# Fitting an antibody to a DUF952 protein

How can an antibody cover exposed hydrocarbon while satisfying the charges and backbone groups beside it? This site on a DUF952 domain-containing protein from Balneolaceae mixes greasy strands, acidic side chains and a C-terminal loop. Burying the greasy parts is generally favorable, but polar groups stripped of water need new partners.

The target sequence is: MQEDLIFHAVSRRKWTRLNKNGQFTPEDFEEEGKIQCAVPDKLQEYLNTHFKDRKNLILLVIDVSRLATNIRKSKENGYIYLKDPINIDAILDKIRIDSNEKGEFDLSVKSFT

The starting antibody Fv is: VH: QVQLQESGPGLVKPSETLSLTCTVSGSSLNDYGVHWVRQPPGKGLEGLGVINKDGKTLYNSALMSRVTISKDNSKSQVSLKMSSLTAADTAVYYCARNLGHSRMDVWGQGTTVTVSS VL: DIQMTQSPSSLSASLGDRVTISCSASQGILVLLNWYQQKPDGTVKLLIYYANRLQSGVPSRFSGSGSGTDYTLTISSLQPEDIATYYCQQGYDYPLTFGGGTKLEIK

Computed backbone of the complex, before any changes:
């Protein structure tokens, strides 16, 4: 297990609605069967690929050591996928983020592992 | 148990090059990076740079022209070289193991370096 | 560079007091905020990582909180061995930067 910190973005409205019974279940989880998360060095790509122009997002900062599910790293794109809803007690923080005037996120973790 | 130990000269002259060694035991340099941090007398901590498990480096931008960090995995040693020393480089120098994203979970005891004529 | 502003620069408190130390970053750092304890003999230990995670072996009287730019280290009941200087450090971007330190004394 190499990754200890991962991220997931969701709208503030969906966070409020889908956070129940100690879990967060993304809206499209039933159709996709997995939850996409980004490791720190993929965070900016993740946001700008999937959330361009978006406002009022919540960035979930997730402690992998507290997750009730195992993570799987995709060989194809380097993202992390969870097969179960996110237990709330694995969430270190919920940070409000908005795209900038160019519709982009300037949110990059440049530290090494 | 992981231990880091700094070694090198305690006294160096201005304009010369500082050479310090961090010896790591109980942990593999193939698995963890190492930071160098210094503390001038009566002042706070200042990060100098890091070398990761793959041998890649990042430096403090204010010092990068004078600082080189390298390692020898077979000897479990990380080296710090700093050129063009001045009195402002007088400090205690620490090495520390990197864990996760830039936290320093195990520190050496520190070695005092004095830059004086 | 991300500036880390720590306050107070020094603090004197009685045994058993609740002590709070503040750390402010010049920009958001995604809870990539660590706290270190430096004892008078110069030894340095990691106390808290990722803003609120207690490092293994650190007494539970230490806790951290905060998000965005503003972070806090709390000692719930001050003990004699807590005499030290405390530093915050951001792990978000290079160069990694530390706060100016808070020297804690027991009166």
């Amino acid at each position: 297990m190499q990754e200890d910190l991962i991220f997931h973005a969701v709208s503030r409205r969906k966070w409020t609605r889908l956070n129940k019974n100690g879990q967060f279940t993304p809206e499209d989880f039933e159709e996709e069967g997995k939850i996409q998360c980004a490791v720190p060095d993929k965070l900016q790509e993740y946001l700008n690929t999937h959330f361009k122009d978006r406002k009022n997002l919540i960035l979930l900062v997730i402690d992998v050591s507290r997750l009730a599910t195992n993570i799987r790293k995709s060989k194809e794109n380097g993202y992390i996928y969870l097969k179960d809803p996110i237990n709330i007690d694995a969430i270190l923080d919920k940070i409000r983020i908005d795209s900038n005037e160019k519709g982009e996120f300037d949110l990059s973790v440049k530290s090494f592992t | 148990q992981v231990q880091l130990q700094e070694s090198g000269p305690g006294l160096v002259k201005p304009s010369e090059t500082l050479s310090l060694t961090c010896t790591v035991s109980g942990s593999s340099l193939n698995d963890y990076g190492v930071h160098w941090v210094r503390q001038p007398p009566g002042k706070g901590l200042e990060g100098l740079g890091v070398i990761n498990k793959d041998g890649k480096t990042l430096y403090n931008s204010a010092l990068m022209s004078r600082v080189t960090i390298s390692k020898d995995n077979s000897k479990s040693q990380v080296s710090l070289k700093m050129s063009s020393l001045t009195a402002a480089d007088t400090a205690v120098y620490y090495c520390a193991r990197n864990l996760g994203h830039s936290r320093m979970d195990v520190w050496g005891q520190g070695t005092t370096v004095t830059v004086s004529s | 560079d991300i500036q880390m502003t720590q306050s107070p620069s020094s603090l004197s408190a009685s045994l058993g007091d609740r002590v709070t130390i503040s750390c402010s970053a010049s920009q958001g750092i995604l809870v990539l905020l660590n706290w270190y304890q430096q004892k008078p003999d110069g030894t340095v230990k990691l106390l808290i990582y990722y803003a609120n995670r207690l490092q293994s072996g650190v007494p539970s009287r230490f806790s951290g909180s905060g998000s965005g730019t503003d972070y806090t280290l709390t000692i719930s009941s001050l003990q004699p061995e807590d005499i030290a200087t405390y530093y915050c450090q951001q792990g978000y971007d290079y160069p990694l930067t530390f706060g100016g330190g808070t020297k804690l004394e027991i009166k």

All structures and binding effects here are computed predictions, not experimental observations.

Numbering runs sequentially along each chain, without an antibody numbering scheme. Binder residues carry HC (heavy chain) or LC (light chain); residues without either label belong to the target. Each variant is compared with the baseline, the best design so far.

## 1. HC 98 and LC 91

Q: What happens with N to L at HC position 98 and G to R at LC position 91, in the two CDR3 loops?

A: Predicted affinity falls sharply, and no reliable pose emerges. In the baseline, HC N98 grazes F112 and T113, while the LC G91 backbone hydrogen-bonds to S111. Arginine may not fit in glycine's space, but either swap could be responsible.

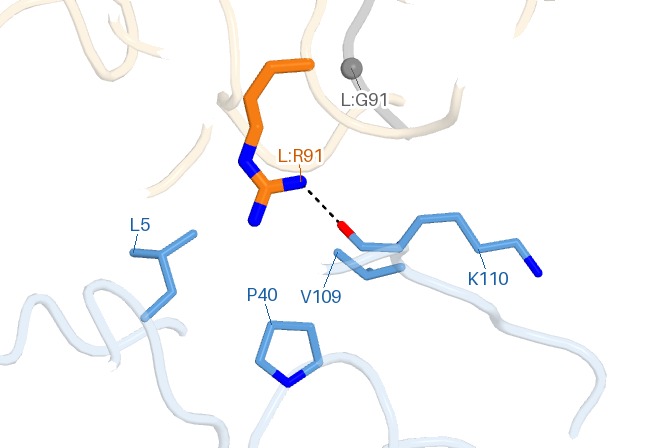
G to R at LC position 91, with the old side chain gray, the new one orange, and target L5, P40, V109 and K110 blue. Throughout, dashed lines are the polar contacts of just the one model drawn; the description keeps to bonds found in a majority of the models.

## 2. LC 50 and LC 93

Q: How about Y to N at LC position 50 (CDR-L2) with D to L at LC position 93 (CDR-L3)?

A: The variant scores far below the baseline, with its placement uncertain. LC Y50 normally hydrogen-bonds to D4 and covers D4, L5 and L92, while LC D93 rests against K110. Losing either the broad ring or the acid beside a lysine could be costly.

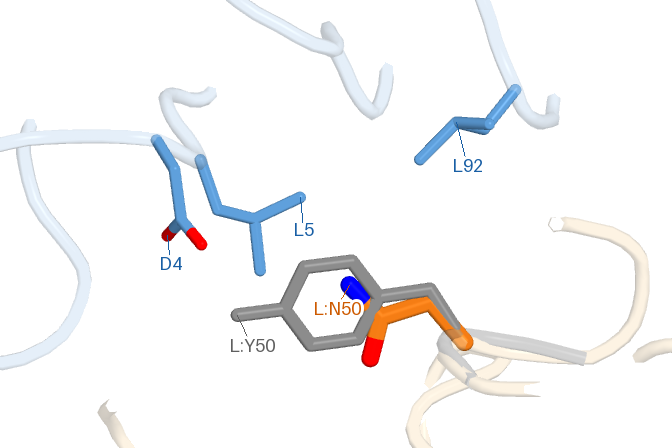
Y to N at LC position 50, overlaid on the earlier pose, with target D4, L5 and L92.

## 3. LC 52

Q: What does N to D at LC position 52, in CDR-L2, do?

A: It is expected to reduce affinity greatly, and gives no trustworthy pose. LC N52 only brushes L92, so its contacts do not explain this. The added negative charge may be unwelcome on a site bearing D63 and D93.

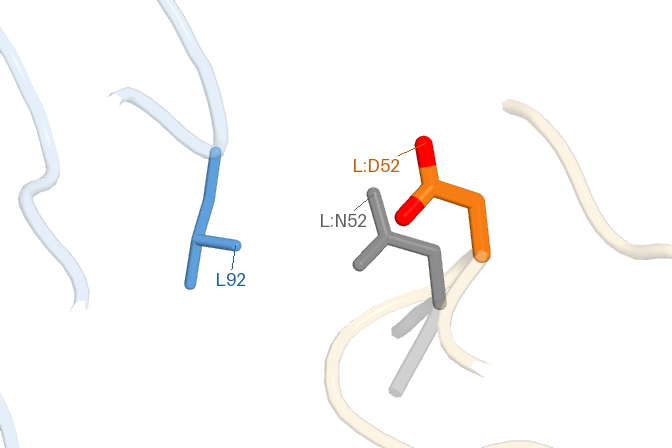
N to D at LC position 52, with target L92.

## 4. HC 31 and HC 101

Q: What follows from D to S at HC position 31 (CDR-H1) and H to T at HC position 101 (CDR-H3)?

A: Predicted affinity rises, and both swaps enter the baseline. HC H101 lies against P40 and T113 and hydrogen-bonds to S111. Threonine instead packs against S111 and hydrogen-bonds to D4 through both side chain and backbone. That suggests a useful grip on the acid, although HC 31, with no lasting contact either way, may contribute.

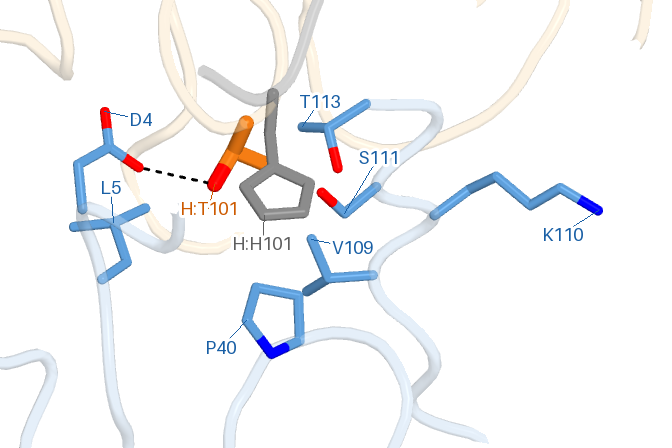
H to T at HC position 101, with target D4, P40, S111 and T113 among the residues drawn.

## 5. HC 99

Q: What is the effect of L to F at HC position 99, in CDR-H3?

A: Predicted affinity is essentially unchanged, so the baseline stands. The leucine only skims D4, and phenylalanine finds no steady partner. The ring apparently has no target surface to bury.

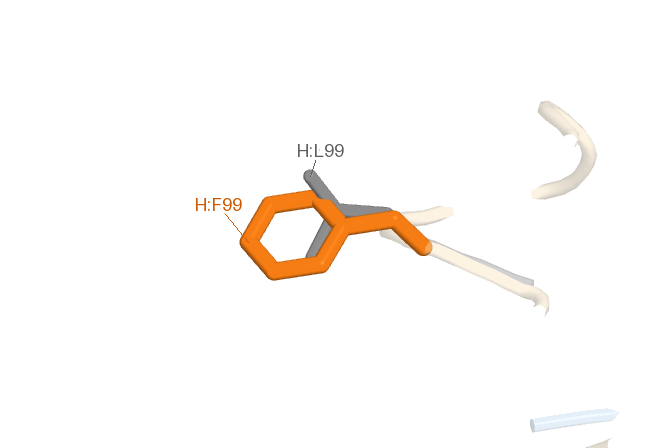
L to F at HC position 99, with no target residue close enough to draw.

## 6. HC 103

Q: How does R to K at HC position 103, also in CDR-H3, compare?

A: It scores about level with the baseline, and arginine stays. The salt bridge from HC R103 to D4 fades to a glancing contact. Perhaps a positive charge nearby is enough, without a precise pairing.

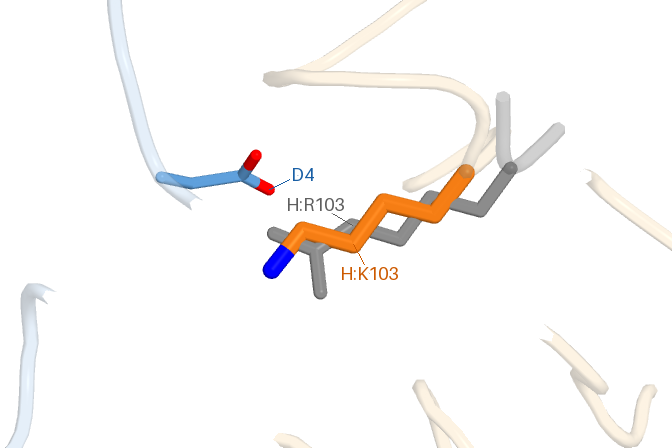
R to K at HC position 103, with target D4.

## 7. HC 58 and LC 31

Q: What comes of L to G at HC position 58 (CDR-H2) and V to F at LC position 31 (CDR-L1)?

A: The pair underperforms in silico. Glycine gives up leucine's packing on F112, which also leaves HC N52 and HC K56 and meets HC H35 and HC N98 instead. LC F31 touches D93 just as valine does. Disturbing the cradle around F112 is a plausible cause, though the swaps are not separated.

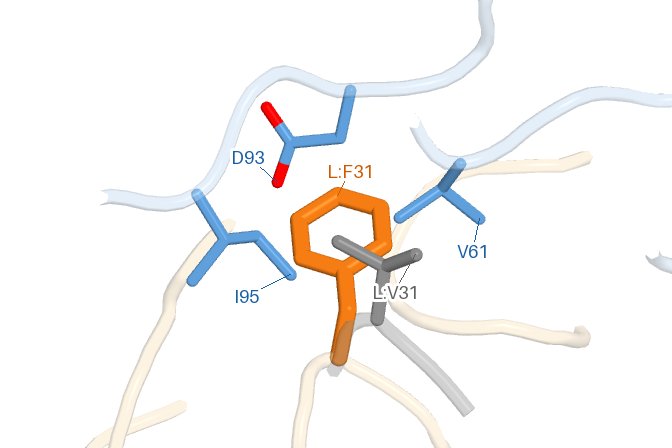
V to F at LC position 31, with target V61, D93 and I95.

## 8. HC 103

Q: What about R to Y at HC position 103?

A: Predicted affinity is much lower, and the model cannot settle on a pose. Tyrosine cannot reproduce the salt bridge to D4. Since lysine is tolerated, the lost charge or the rigid ring may be the trouble.

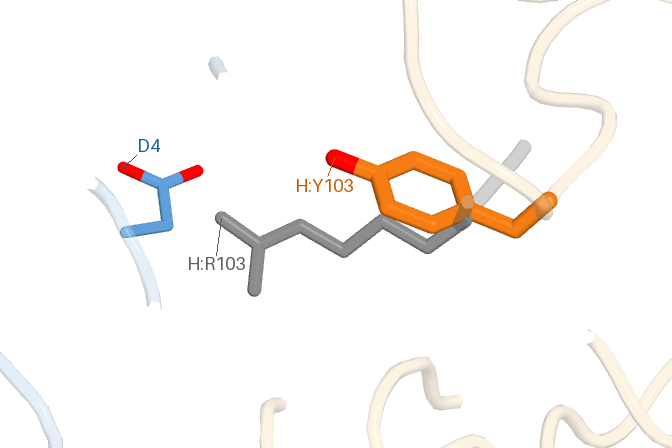
R to Y at HC position 103, with target D4.

## 9. HC 101

Q: How does T to S at HC position 101 fare?

A: It scores below the baseline. Serine keeps a hydroxyl, yet loses the hydrogen bonds to D4 and only brushes L5, P40 and S111. Threonine's methyl branch probably supplies packing and holds the polar groups in position.

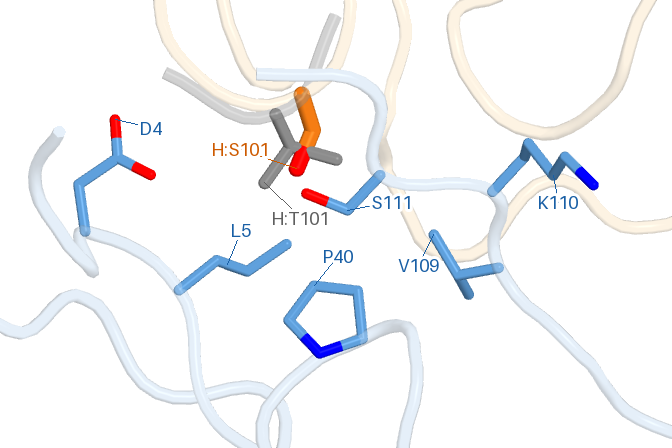
T to S at HC position 101, with target D4, L5, P40 and S111 among the residues drawn.

## 10. LC 96

Q: What does L to Y at LC position 96, in CDR-L3, bring?

A: It is expected to enhance affinity and joins the baseline. Leucine makes no steady contact, whereas tyrosine hydrogen-bonds to the K110 backbone and packs against F112. HC N98 and HC T101 also gain hydrogen bonds to the F112 backbone, though some packing elsewhere is lost. A longer side chain with a polar tip seems suited to reaching this loop.

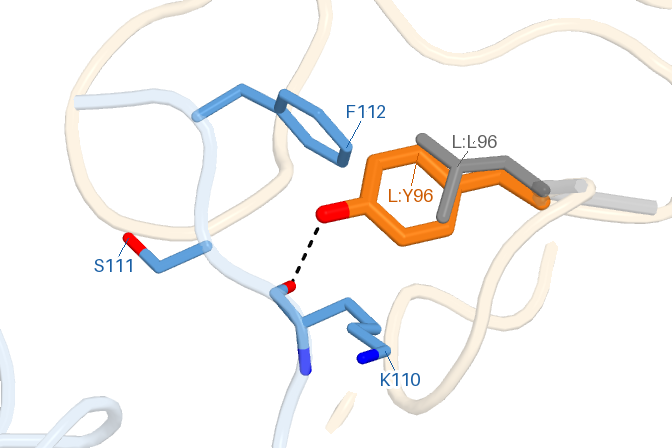
L to Y at LC position 96, with target K110, S111 and F112.

## 11. LC 30

Q: What happens with L to F at LC position 30, in CDR-L1?

A: Predicted affinity drops steeply. Phenylalanine touches the same L59, I95 and L107 as leucine, but the backbone hydrogen bond between LC Y92 and K110 disappears. The stiff ring may fit this greasy patch only by displacing its neighbors.

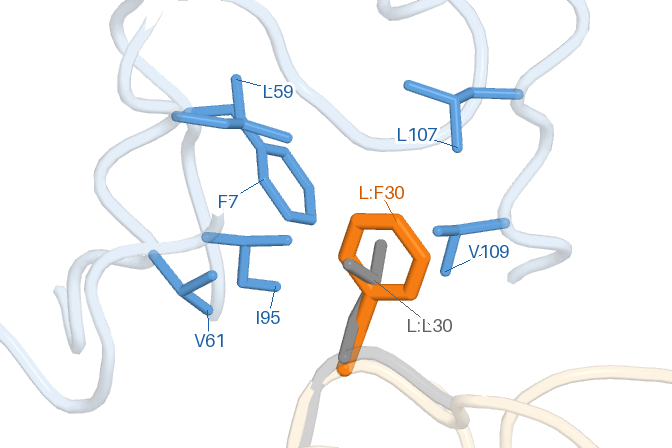
L to F at LC position 30, with target L59, I95 and L107 among the residues drawn.

## 12. LC 30 and LC 92

Q: And L to M at LC position 30, together with Y to R at LC position 92 (CDR-L3)?

A: This variant outperforms the baseline in silico, and both swaps carry forward. Methionine keeps I95 and L107 and exchanges L59 for F7 and V109. Arginine loses tyrosine's packing on S108 and V109 but preserves the hydrogen bonds to the S108 and K110 backbones. A flexible chain may follow the greasy patch better, but neither swap can be credited alone.

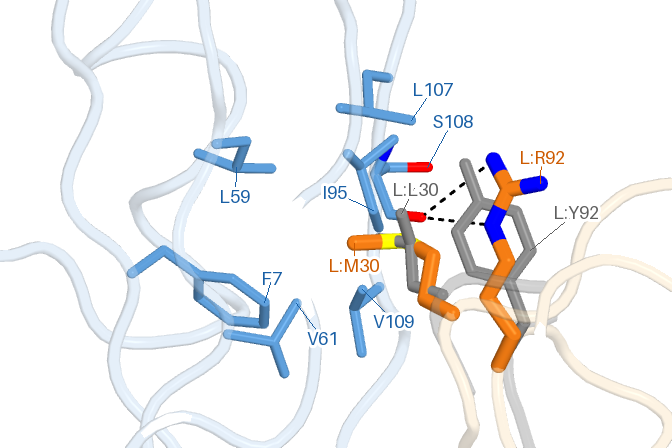
L to M at LC position 30 and Y to R at LC position 92, with target F7, I95, L107, S108 and V109 among the residues drawn.

## 13. HC 103 and LC 30

Q: What results from R to T at HC position 103 and M to S at LC position 30?

A: The variant scores far below the baseline and lacks a dependable pose. Serine is probably too small and polar to replace methionine against F7, I95, L107 and V109. Threonine removes the charge near D4, which HC R103 now only grazes. Either loss might suffice.

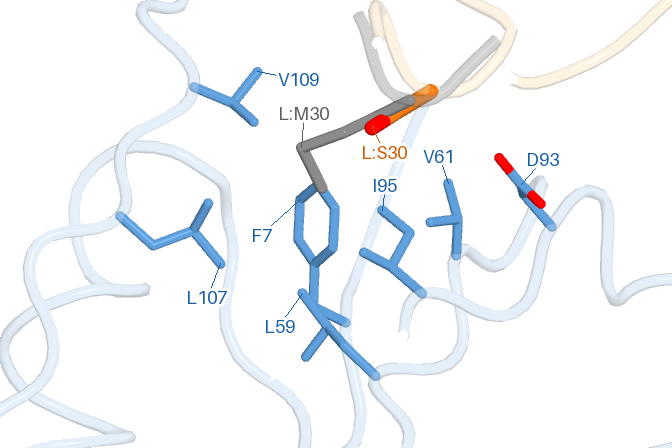
M to S at LC position 30, with target F7, I95, L107 and V109 among the residues drawn.

## 14. HC 53 and HC 100

Q: What do K to R at HC position 53 (CDR-H2) and G to R at HC position 100 (CDR-H3) do?

A: Predicted affinity is lower. HC R53 turns a faint contact with T113 into packing and a backbone hydrogen bond. HC R100 gains a salt bridge to D4 and a hydrogen bond to the Q2 backbone, but loses glycine's bonds to T113. Meanwhile, HC T101 lets go of D4, suggesting that the new contacts displace better ones.

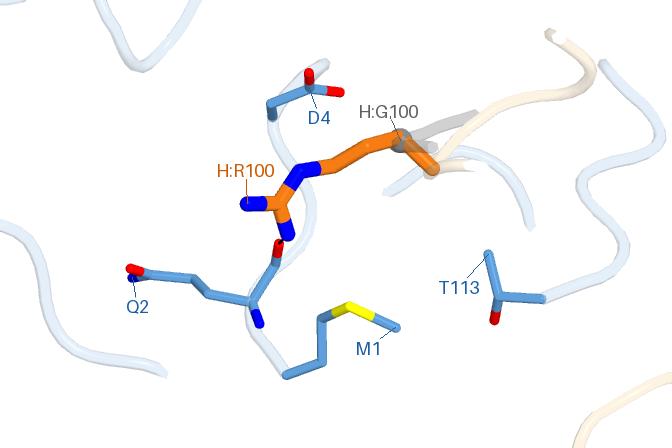
G to R at HC position 100, with target M1, Q2, D4 and T113.

## 15. HC 103

Q: What is the outcome of R to A at HC position 103?

A: It is expected to reduce affinity severely, and no convincing pose remains. Arginine's light touch on D4 hardly explains so large an effect. Across the swaps here, only lysine is tolerated, suggesting that a long, positive side chain matters for electrostatics or loop shape.

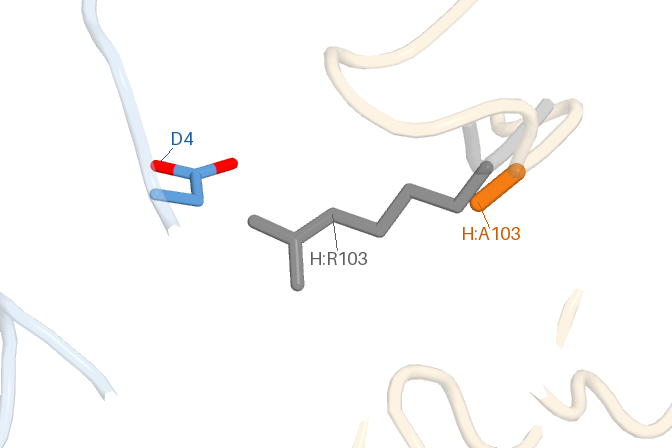
R to A at HC position 103, with target D4.

## 16. LC 50

Q: How does Y to W at LC position 50 compare?

A: Predicted affinity is higher, and tryptophan enters the baseline. It gives up tyrosine's hydrogen bond to D4, keeps the packing on D4, L5 and L92, and reaches D63. Contacts around F112 also shift from HC N98 to HC N52 and HC K56. Broad coverage appears more valuable here than the hydroxyl.

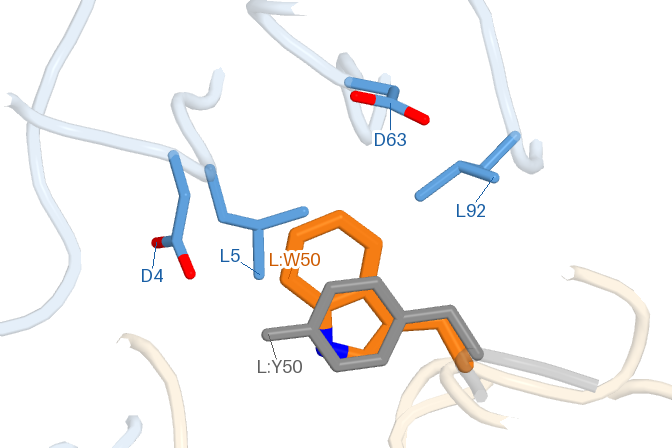
Y to W at LC position 50, with target D4, L5, D63 and L92.

## 17. LC 32

Q: What about L to F at LC position 32, in CDR-L1?

A: The variant underperforms badly in silico, with no well-defined pose. LC L32 sits against L5 and V109. Phenylalanine is also hydrophobic, so its size and shape are the likely problem.

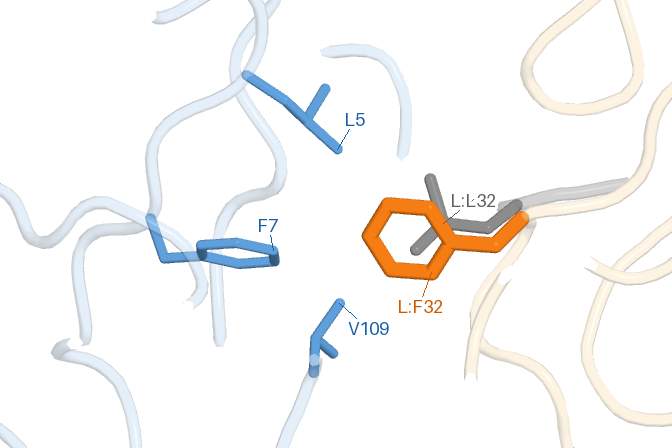
L to F at LC position 32, with target L5, F7 and V109.

## 18. LC 53 and LC 92

Q: What follows from R to H at LC position 53 (CDR-L2) and R to Y at LC position 92?

A: Predicted affinity falls a long way. Histidine avoids arginine's like-charge approach to R66 and hydrogen-bonds to D63 and R66, but sacrifices the D63 salt bridge. LC Y92 regains packing on S108, while its backbone bond to K110 is lost. That bond survives with tyrosine in earlier baselines, so tyrosine alone need not be the cause.

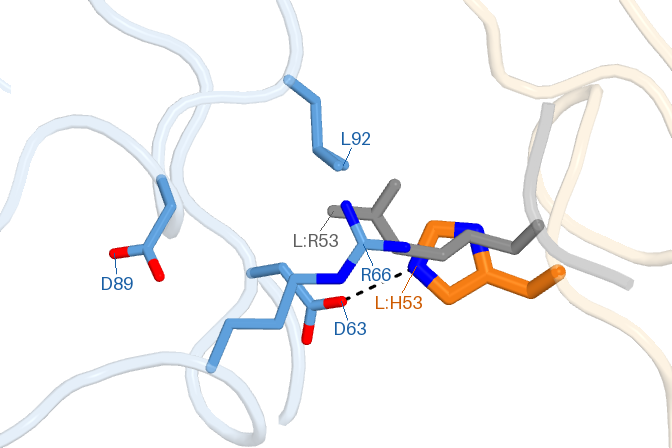
R to H at LC position 53, with target D63, R66, D89 and L92.

## What this target wants

The best design is variant 16, which scores far above the start and has a confidently modelled interface. It carries HC S31 and T101, and LC M30, W50, R92 and Y96.

Its sequence is: VH: QVQLQESGPGLVKPSETLSLTCTVSGSSLNSYGVHWVRQPPGKGLEGLGVINKDGKTLYNSALMSRVTISKDNSKSQVSLKMSSLTAADTAVYYCARNLGTSRMDVWGQGTTVTVSS VL: DIQMTQSPSSLSASLGDRVTISCSASQGIMVLLNWYQQKPDGTVKLLIYWANRLQSGVPSRFSGSGSGTDYTLTISSLQPEDIATYYCQQGRDYPYTFGGGTKLEIK

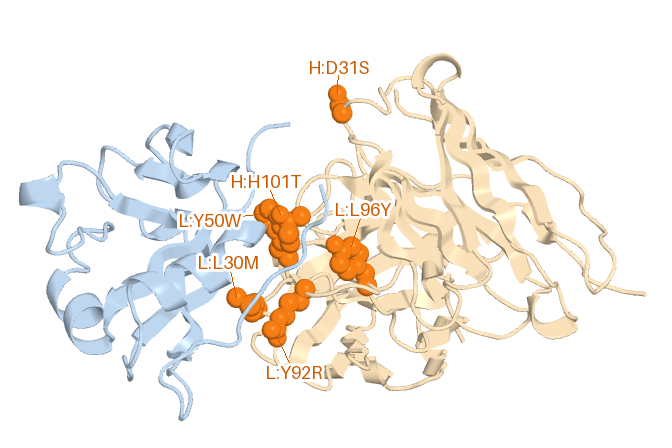
The final complex, with the target pale blue, the binder pale orange and side chains that differ from the start as orange spheres.

On the greasy surface, the predictions favor flexible methionine at LC 30, leucine at LC 32 and broad tryptophan at LC 50. Around the acids, they favor threonine at HC 101 and arginine or lysine at HC 103 near D4. Arginine at LC 53, paired with D63, also looks worth keeping.

Along the target's tail, they favor tyrosine at LC 96, which in the final model hydrogen-bonds to the K110 and S111 backbones. They also favor preserving the bonds from LC 92 to the S108 and K110 backbones, and the cradle that HC V50, N52, K56 and L58 form around F112.

They disfavor phenylalanine at LC 30 or LC 32, aspartate at LC 52, serine at HC 101 and the uncharged replacements tried at HC 103. Arginine in place of glycine at LC 91 or HC 100 is also suspect, although each appears only alongside another swap.